User: What surface of the target does this binder cover?

Expert: The target is a TonB C-terminal domain-containing protein from Flavobacteriaceae. The 72-residue minibinder lays its second and third helices across several strands and the neighbouring helices and loops, a surface that mixes aromatic, aliphatic and charged side chains. All structures and binding outcomes here are computed predictions, not measurements.

User: These are the sequences.

Target: MRKLIALLIIGFQFQFGFSQITEIENLIVQDTIVAPIPVIVDASYKGGINNFYNYVSNNFNYNNLKKSDVTEEFKNRDIMTIYVQFSINEEGKPVDFKPMNLTEENTFYTETVRVISSSKWKPATKDGVVFNQEFRIPIQAYIRDFIE

Starting binder: MTKEEYDALLDKQKAAVEKLAAEDPEYKQAKVNFKAFYQAQKAAREKQSVEDLLEDIKEFFQINGDGKLLDQ

Computed backbone of the complex, before any changes:
């Protein structure tokens, strides 16, 4: 579809009069700009996503959890996983937190937000210009020994 | 399913997400989020049953796939 549209627009320039050329030029400018694909660099934690997960693991304080928040929701699993939506803003700060797979906020989620909020990221850029990038990613904690 | 069959499935899902993100801008953020998910799955592999690992795959695509399913 995109290849066909580009071919039609190029050939279109040679087939039409003045007012149609103006419309084609607007379309061609929009579609021809597709050739300069924007360079996106995703927001990143120093050392990559693995190092971010190590940071979370090293700073996660199980003393902040209510046992009921863990045992009732995840009681048959060794690893508790929640999905957190958050953005890395233009200053590299994690903001705009929302749980994705919980019906209500709980102490696991609150502690996760505390830990992520303290992290510092390199912001995302689009053609060198910083922008706010949203993530929806799993946060895991090993809970077997905590709940036994 | 064996853990080896699960490994092959996870890598198939990775390849599928990468292909979709290359073809459709709406999937570019899902690819970014899948990188984190993939590392989380590798960390969990030795500590969770295959059944739980497969449920986590399904949950990822429910959250990041907007109701669309990857081919098996």
């Amino acid at each position: 579809m995109r290849k066909l549209i580009a071919l039609l627009i190029i050939g279109f320039q040679f087939q039409f009069g003045f007012s149609q050329i103006t419309e084609i030029e607007n379309l061609i400018v929009q579609d021809t700009i597709v050739a300069p694909i924007p360079v996106i660099v995703d927001a990143s934690y120093k050392g990559g996503i693995n190092n971010f997960y190590n940071y979370v693991s090293n700073n996660f304080n199980y003393n902040n959890l209510k046992k009921s928040d863990v045992t009732e929701e995840f009681k048959n699993r060794d690893i508790m996983t929640i999905y957190v939506q958050f953005s890395i803003n233009e200053e590299g700060k994690p903001v705009d937190f929302k749980p994705m797979n919980l019906t209500e906020e709980n102490t696991f989620y609150t502690e996760t937000v505390r830990v992520i909020s303290s992290s510092k990221w390199k912001p995302a850029t689009k053609d060198g210009v910083v922008f706010n990038q949203e993530f929806r990613i799993p946060i895991q904690a090993y809970i077997r020994d905590f709940i036994e | 399913m064996t853990k080896e069959e699960y490994d092959a499935l996870l890598d198939k899902q990775k390849a599928a997400v990468e292909k979709l993100a290359a073809e459709d801008p709406e999937y570019k953020q899902a690819k970014v989020n899948f990188k984190a998910f993939y590392q989380a799955q590798k960390a969990a592999r030795e500590k969770q049953s295959v059944e739980d690992l497969l449920e986590d795959i399904k949950e990822f695509f429910q959250i990041n796939g907007d109701g669309k399913l990857l081919d098996q």

Taking that binder as the baseline, is arginine in place of its Lys19 predicted to leave binding intact?

Expert: Yes, predicted binding is essentially untouched. Position 19 lies in the binder's first helix, and neither of these positively charged side chains makes steady contact with the target. The baseline stays as it is.

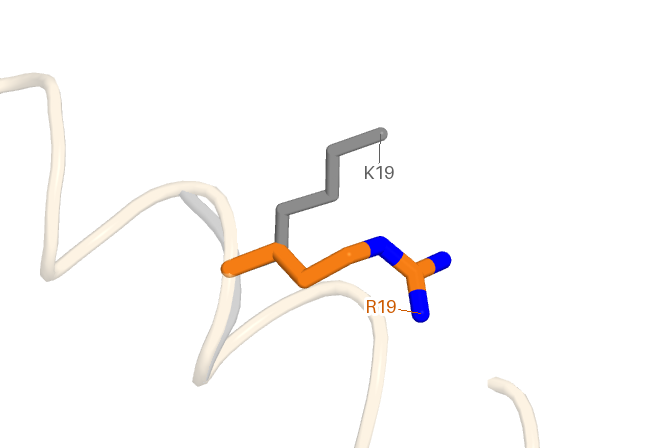
Arginine in place of Lys19, with the old side chain gray and the new one orange; target residues, blue in these close-ups, are too distant to appear here. The close-ups each come from a single predicted structure, whose polar contacts are dashed; a bond that most other predictions lack is treated as absent in the text.

User: Do aspartate in place of Glu23 and alanine in place of Asn33 improve the predicted affinity?

Expert: No, predicted affinity drops sharply, and the mutant has no reliable docking position. Glu23, in the first helix, has no steady partner. Asn33, in the second, rests against the target's Phe135, Arg136 and Ile137 and hydrogen-bonds to the Arg136 backbone. Alanine cannot make that side-chain bond, so it is the likelier cause, though the mutations are not tested separately.

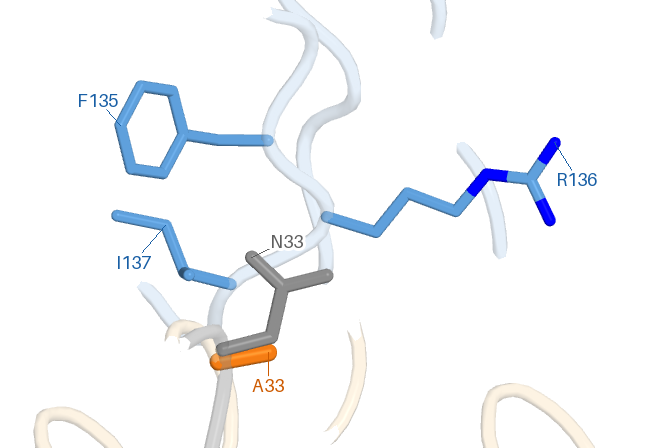
Alanine in place of Asn33, overlaid on the baseline pose beside the target's Phe135, Arg136 and Ile137.

User: What's the predicted effect on binding of tryptophan in place of both Ala36 and Lys47?

Expert: Negative, strongly so, with no dependable pose. Both sit in the second helix: Ala36 nestles among the target's Ile49, Tyr53 and Ile137, while Lys47 lies along its Ile79 and Tyr142. A bulky indole probably overfills the space around alanine, but either mutation could contribute.

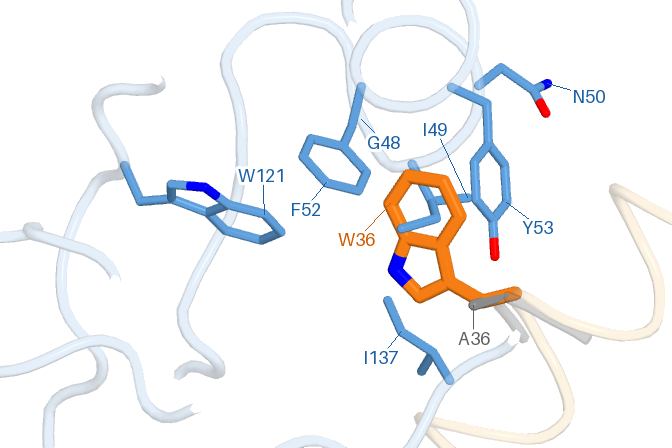
Tryptophan in place of Ala36, overlaid on the baseline pose among target residues including Ile49, Tyr53 and Ile137.

User: Do arginine in place of Lys19 and methionine in place of Glu59 leave modelled binding intact?

Expert: Yes, and they are predicted to improve it. In the third helix, Glu59 touches the target's Tyr83 and hydrogen-bonds to its Asn101. The pose shifts in the mutant, where Met59 meets the target's Tyr83 and Phe74, and the binder's Asn64 gains contact with the target's Arg136.

Arg19 still has no partner and is neutral alone, so methionine probably brings the gain. A flexible nonpolar chain may suit this aromatic patch better than a carboxylate. Both mutations enter the baseline.

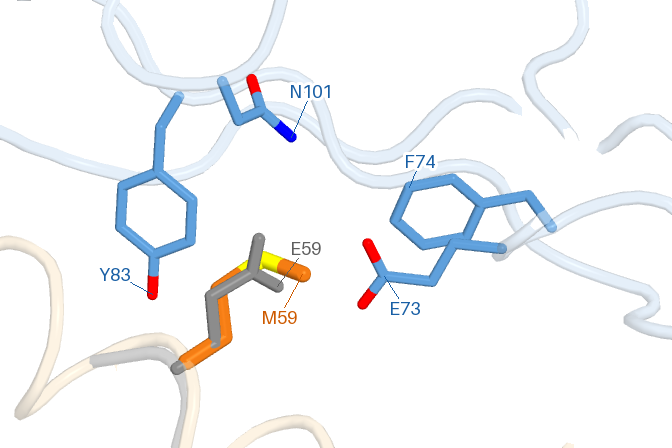
Methionine in place of Glu59, with the old binder overlaid on the new pose near the target's Glu73, Phe74, Tyr83 and Asn101.

User: Would leucine in place of Ala16 raise the expected affinity?

Expert: No, expected affinity is steady, and the baseline is kept. Neither residue at this first-helix position engages the target consistently. Elsewhere, Met59 trades the target's Phe74 for Asn101, Asn64 loses its new contact, and the Ala36 backbone loses a hydrogen bond to the target's Tyr53. Those interactions appear dispensable.

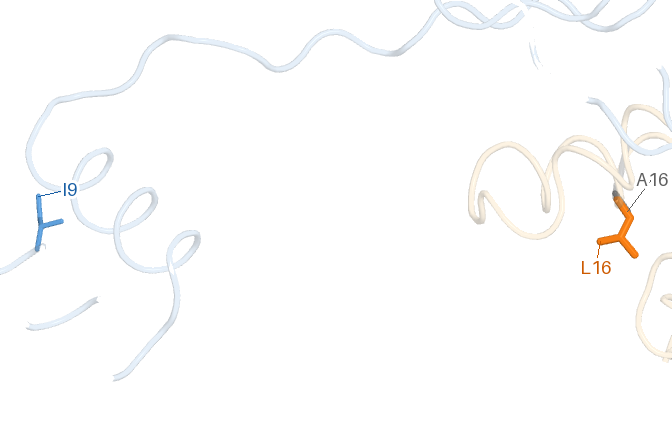
Leucine in place of Ala16, near the target's Ile9.

User: What does tyrosine in place of the binder's Gln13 do to predicted binding?

Expert: Neutral. This is the first helix again, and the ring finds no lasting partner, just as the amide finds none. The same three interactions of Met59, Asn64 and Ala36 disappear without evident cost. The baseline is unchanged.

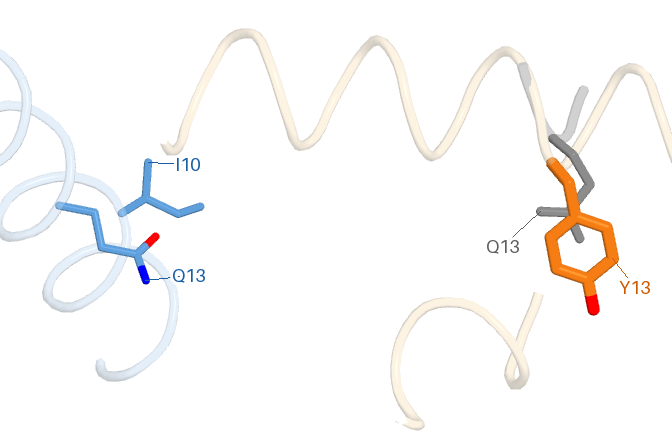
Tyrosine in place of the binder's Gln13, near the target's Ile10 and Gln13.

User: Is binding expected to survive lysine in place of Phe37 together with valine in place of Gln72?

Expert: No, the pair severely impairs predicted binding and leaves the placement uncertain. Phe37, in the second helix, lies against the target's Pro138, whereas Gln72 is at the binder's tip with no steady contact. Aromatic rings pair well with proline, so putting a charged chain there is the more plausible cause, although it is not isolated.

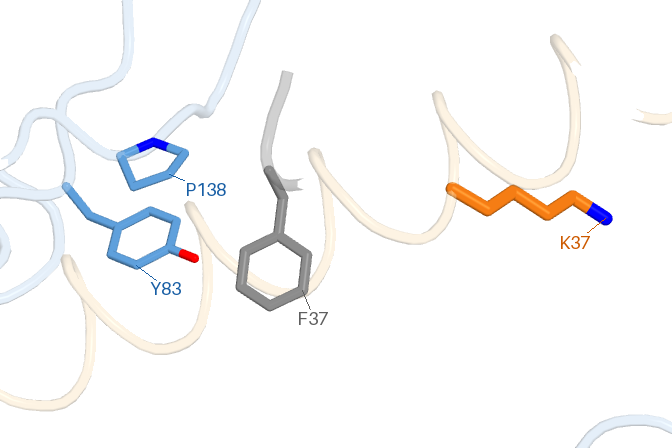
Lysine in place of Phe37, overlaid on the baseline pose near the target's Tyr83 and Pro138.

User: Does methionine in place of Arg19 improve the computed affinity?

Expert: No, computed affinity holds steady. The pose shifts, but methionine makes no consistent target contact either. Lysine, arginine and methionine all fare alike here, which suggests that charge at this position matters little. The baseline keeps arginine.

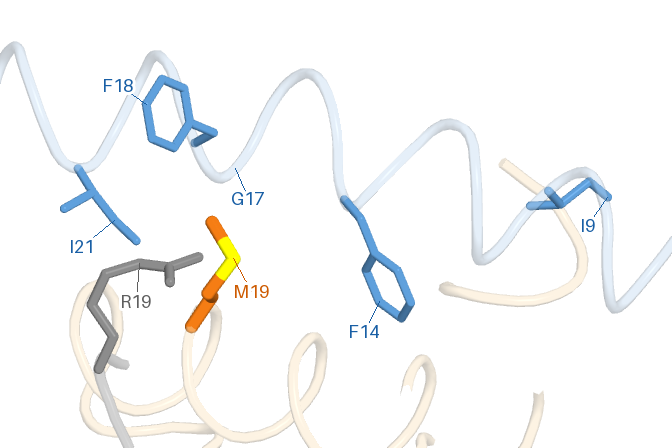
Methionine in place of Arg19, near target residues including Phe14, Phe18 and Ile21.

User: How do arginine in place of Glu55 and leucine in place of Phe60 affect modelled binding?

Expert: Negatively, by a wide margin, and no trustworthy pose emerges. Both are in the third helix, where Glu55 grazes the target's Arg77 and Phe60 leans on its Tyr83. The mutant brings a positive charge near another and removes an aromatic pairing. Either could hurt, and their shares are unknown.

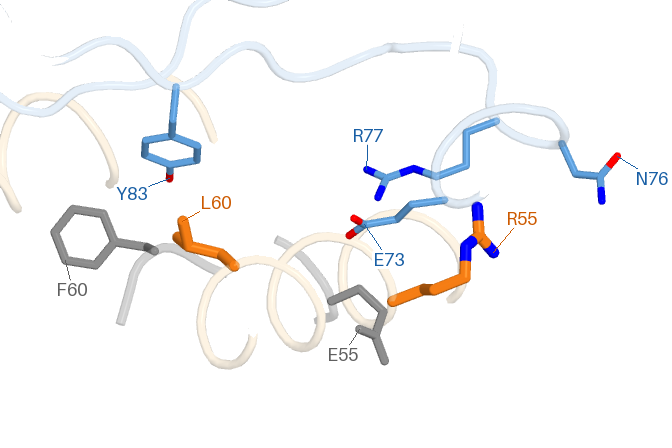
Arginine in place of Glu55 and leucine in place of Phe60, overlaid on the baseline pose near the target's Glu73, Asn76, Arg77 and Tyr83.

User: Do valine in place of Glu26 and valine in place of Ala36 leave predicted binding intact?

Expert: Yes, it is essentially unchanged in the prediction. Position 26, early in the second helix, has no steady contact either way. Val36 keeps alanine's contacts with the target's Ile49, Tyr53 and Ile137, though not the backbone hydrogen bond, and Met59 and Asn64 again lose their contacts with the target's Phe74 and the Arg136 side chain. The site seems to have room for a modestly larger residue. Neither mutation is carried forward.

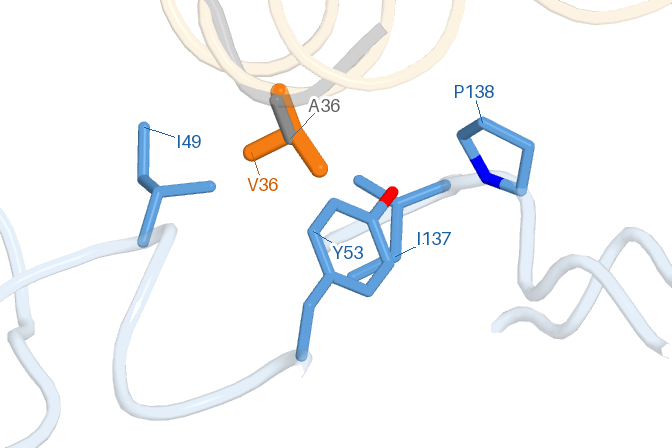
Valine in place of Ala36, among the target's Ile49, Tyr53, Ile137 and Pro138.

User: Is phenylalanine in place of Ile63 predicted to improve affinity?

Expert: Yes, predicted affinity improves. Ile63, in the third helix, touches the target's Tyr83, Met100 and Arg136. Phenylalanine keeps the first two and reaches Asn101 instead of resting on Arg136, while the backbone hydrogen bond to Arg136 remains. The broad ring probably covers the tyrosine and methionine better. The gain comes even though Met59 leaves the target's Phe74 and Asn64 stops leaning on Arg136. This mutant becomes the baseline.

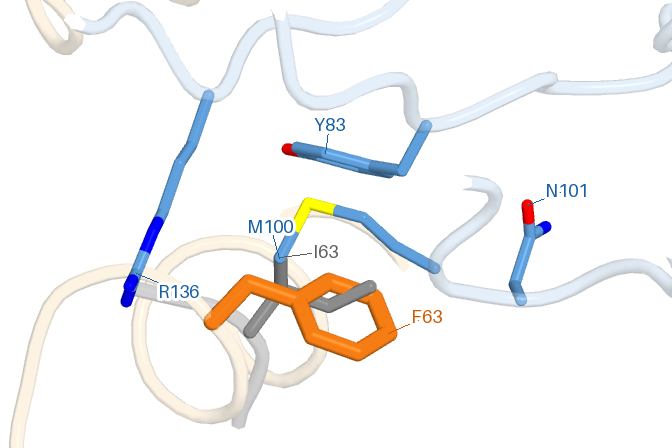
Phenylalanine in place of Ile63, beside the target's Tyr83, Met100, Asn101 and Arg136.

User: What's the expected effect on binding of threonine in place of Lys47?

Expert: Neutral. At the end of the second helix, lysine's long chain lies along the target's Ile79 and Tyr142, while the shorter threonine only brushes Asp78 and Ile79. That packing apparently contributes little. The baseline retains lysine.

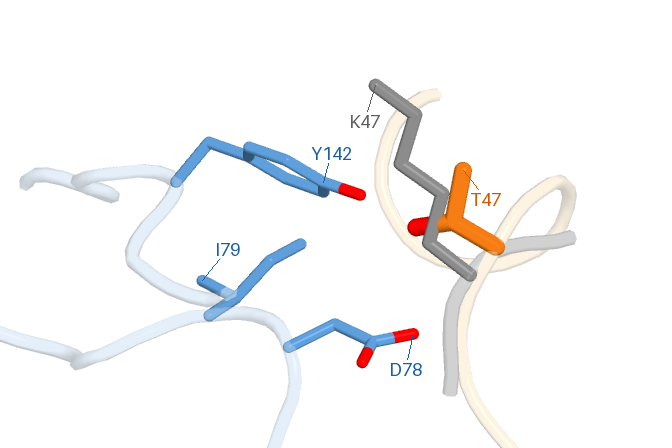
Threonine in place of Lys47, near the target's Asp78, Ile79 and Tyr142.

User: Does leucine in place of Asp56 preserve computed binding?

Expert: No, computed binding is badly impaired, and the mutant cannot be placed with confidence. Asp56, in the third helix, forms a salt bridge with the target's Arg77. Leucine is roughly similar in shape but uncharged, and since it is the only mutation, the lost charge pair is a likely explanation.

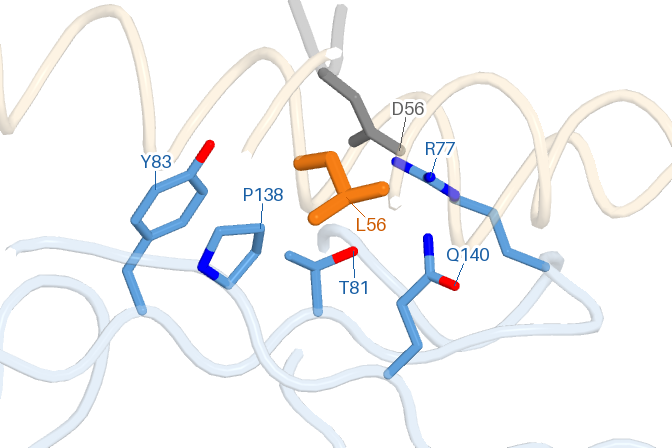
Leucine in place of Asp56, overlaid on the baseline pose near target residues including Arg77, Thr81 and Tyr83.

User: Do alanine in place of Phe37 and valine in place of Asp52 increase the modelled affinity?

Expert: No, modelled affinity falls steeply, without a convincing pose. Alanine removes the ring that meets the target's Pro138, and valine removes another third-helix salt bridge to its Arg77. Both mutants lacking Phe37 fare poorly, but each carries a second mutation, so the ring's importance remains an inference.

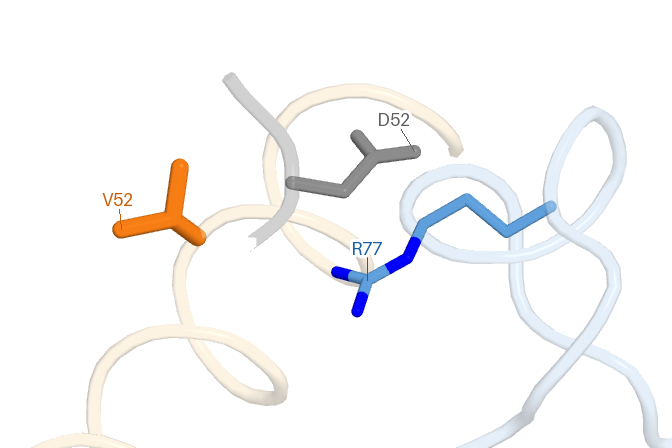
Valine in place of Asp52, overlaid on the baseline pose beside the target's Arg77.

User: What's the predicted effect of isoleucine in place of Ala40?

Expert: Negative, and large. Ala40, in the second helix, fits against the target's Tyr53 and Gln140, with a backbone hydrogen bond to Gln140. Isoleucine touches both and adds Pro138, but that bond is lost. The binder's Ala36 also loses its bond to Tyr53, Gln39 loses contact with that ring, and Lys47 leaves the target's Ile79. The branched side chain seems to wedge the helix out of its close fit.

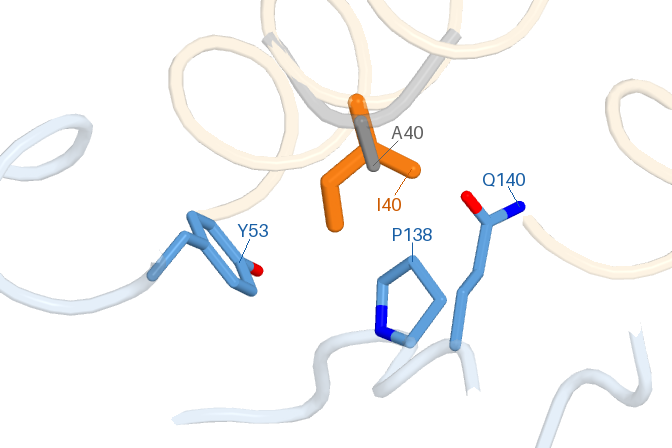
Isoleucine in place of Ala40, beside the target's Tyr53, Pro138 and Gln140.

User: Is binding predicted to stay intact with leucine in place of Gln41?

Expert: No, predicted binding suffers greatly, and no well-defined pose remains. Gln41, in the second helix, makes only a glancing contact with the target's Gln140. A polar side chain may be preferred there, but the contacts do not explain so large a loss.

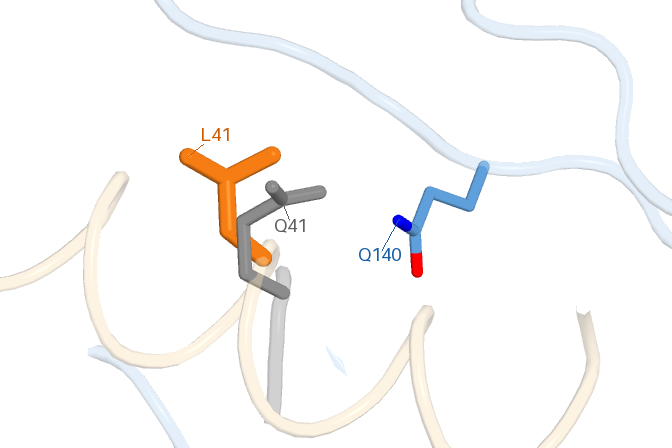
Leucine in place of Gln41, overlaid on the baseline pose near the target's Gln140.

User: Would tyrosine in place of Val32 and isoleucine in place of Gln48 improve the expected affinity?

Expert: No, expected affinity drops a long way. In the second helix, Tyr32 keeps valine's contacts with the target's Asp42 and Phe135 and adds a hydrogen bond to its Ala43 backbone. In the following loop, Ile48 touches the target's Asp78, Ile79 and Tyr142 but loses glutamine's hydrogen bond to Arg77.

The binder's Gln41 and Asp52 gain hydrogen bonds, yet Asp52 comes close to the target's like-charged Asp78, Gln29 lets go of the target's Gln133, and Ala36 loses its bond to Tyr53. These disturbances may outweigh the new contacts, though neither mutation can be singled out.

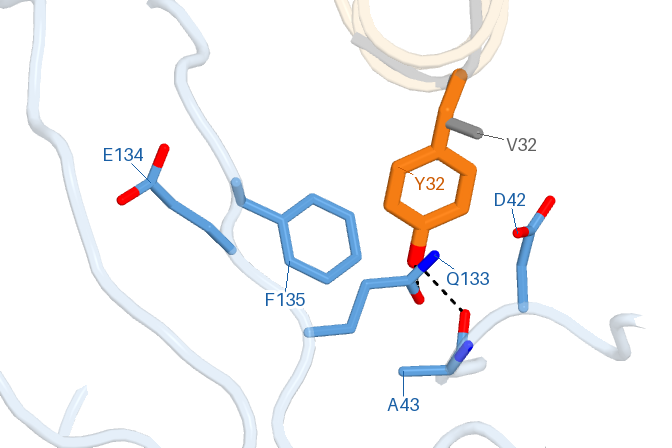
Tyrosine in place of Val32, near target residues including Asp42, Ala43 and Phe135.

User: What do leucine in place of Gln48 and leucine in place of Asp52 do to computed binding?

Expert: Negative, markedly so. Gln48 hydrogen-bonds to the target's Arg77 and touches its Ile79, whereas Leu48 only skims Arg77 and Asp78. Leu52 still rests against Arg77 but cannot form the salt bridge. In the second helix, Ala36 and Gln39 lose interactions with the target's Tyr53, and Ala40 loses its bond to Gln140. Removing two polar partners of one arginine plausibly loosens the wider interface, though their separate effects are unknown.

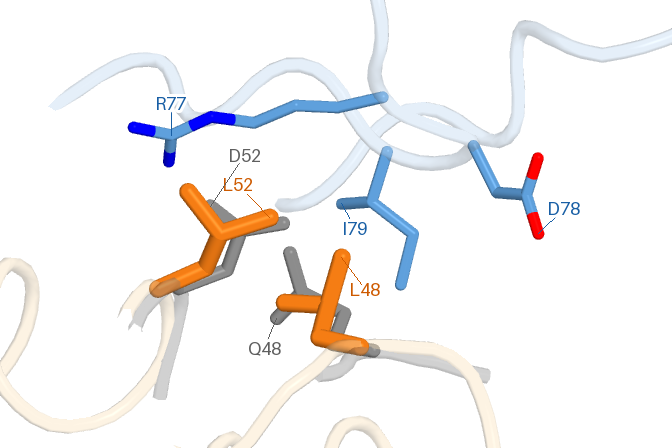
Leucine in place of Gln48 and Asp52, near the target's Arg77, Asp78 and Ile79.

User: Which design is best overall?

Expert: The one with arginine in place of Lys19, methionine in place of Glu59 and phenylalanine in place of Ile63. Its modelled interface is confident, and it is predicted to bind far better than the starting binder.

Its sequence is: MTKEEYDALLDKQKAAVERLAAEDPEYKQAKVNFKAFYQAQKAAREKQSVEDLLEDIKMFFQFNGDGKLLDQ

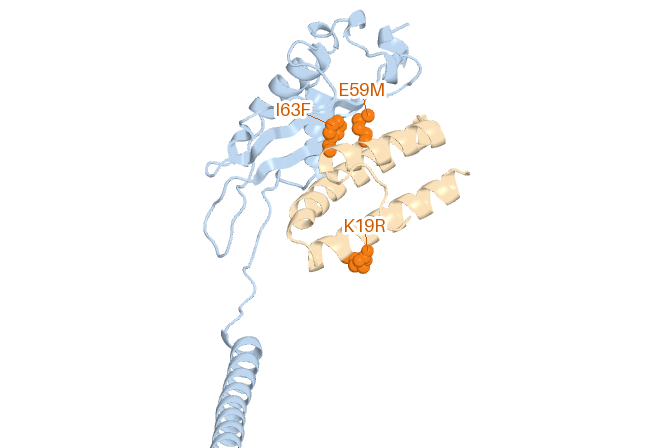
The final complex, with the target pale blue, the binder pale orange and the side chains that differ from the start as orange spheres.

User: So what does this target want from a binder?

Expert: The predictions favor nonpolar side chains around the target's Tyr83 and Met100, supplied by the binder's Met59, Phe60 and Phe63. Around the target's Arg77 they favor acidic and polar partners, most clearly Asp56, and probably Asp52 and Gln48.

Along the binder's second helix, they favor small residues facing the target's Tyr53: alanine at 40, and alanine or valine at 36. Asn33, bonded to the target's Arg136 backbone, and Phe37, against its Pro138, look worth keeping, though the evidence comes from paired mutations. Gln41 is also favored, for unclear reasons. The first-helix positions 13, 16 and 19 tolerate the changes tried without gain, as does 47.

What the predictions argue against is adding bulk where the second helix fits closely, or replacing the partners of the target's Arg77 with hydrophobic residues.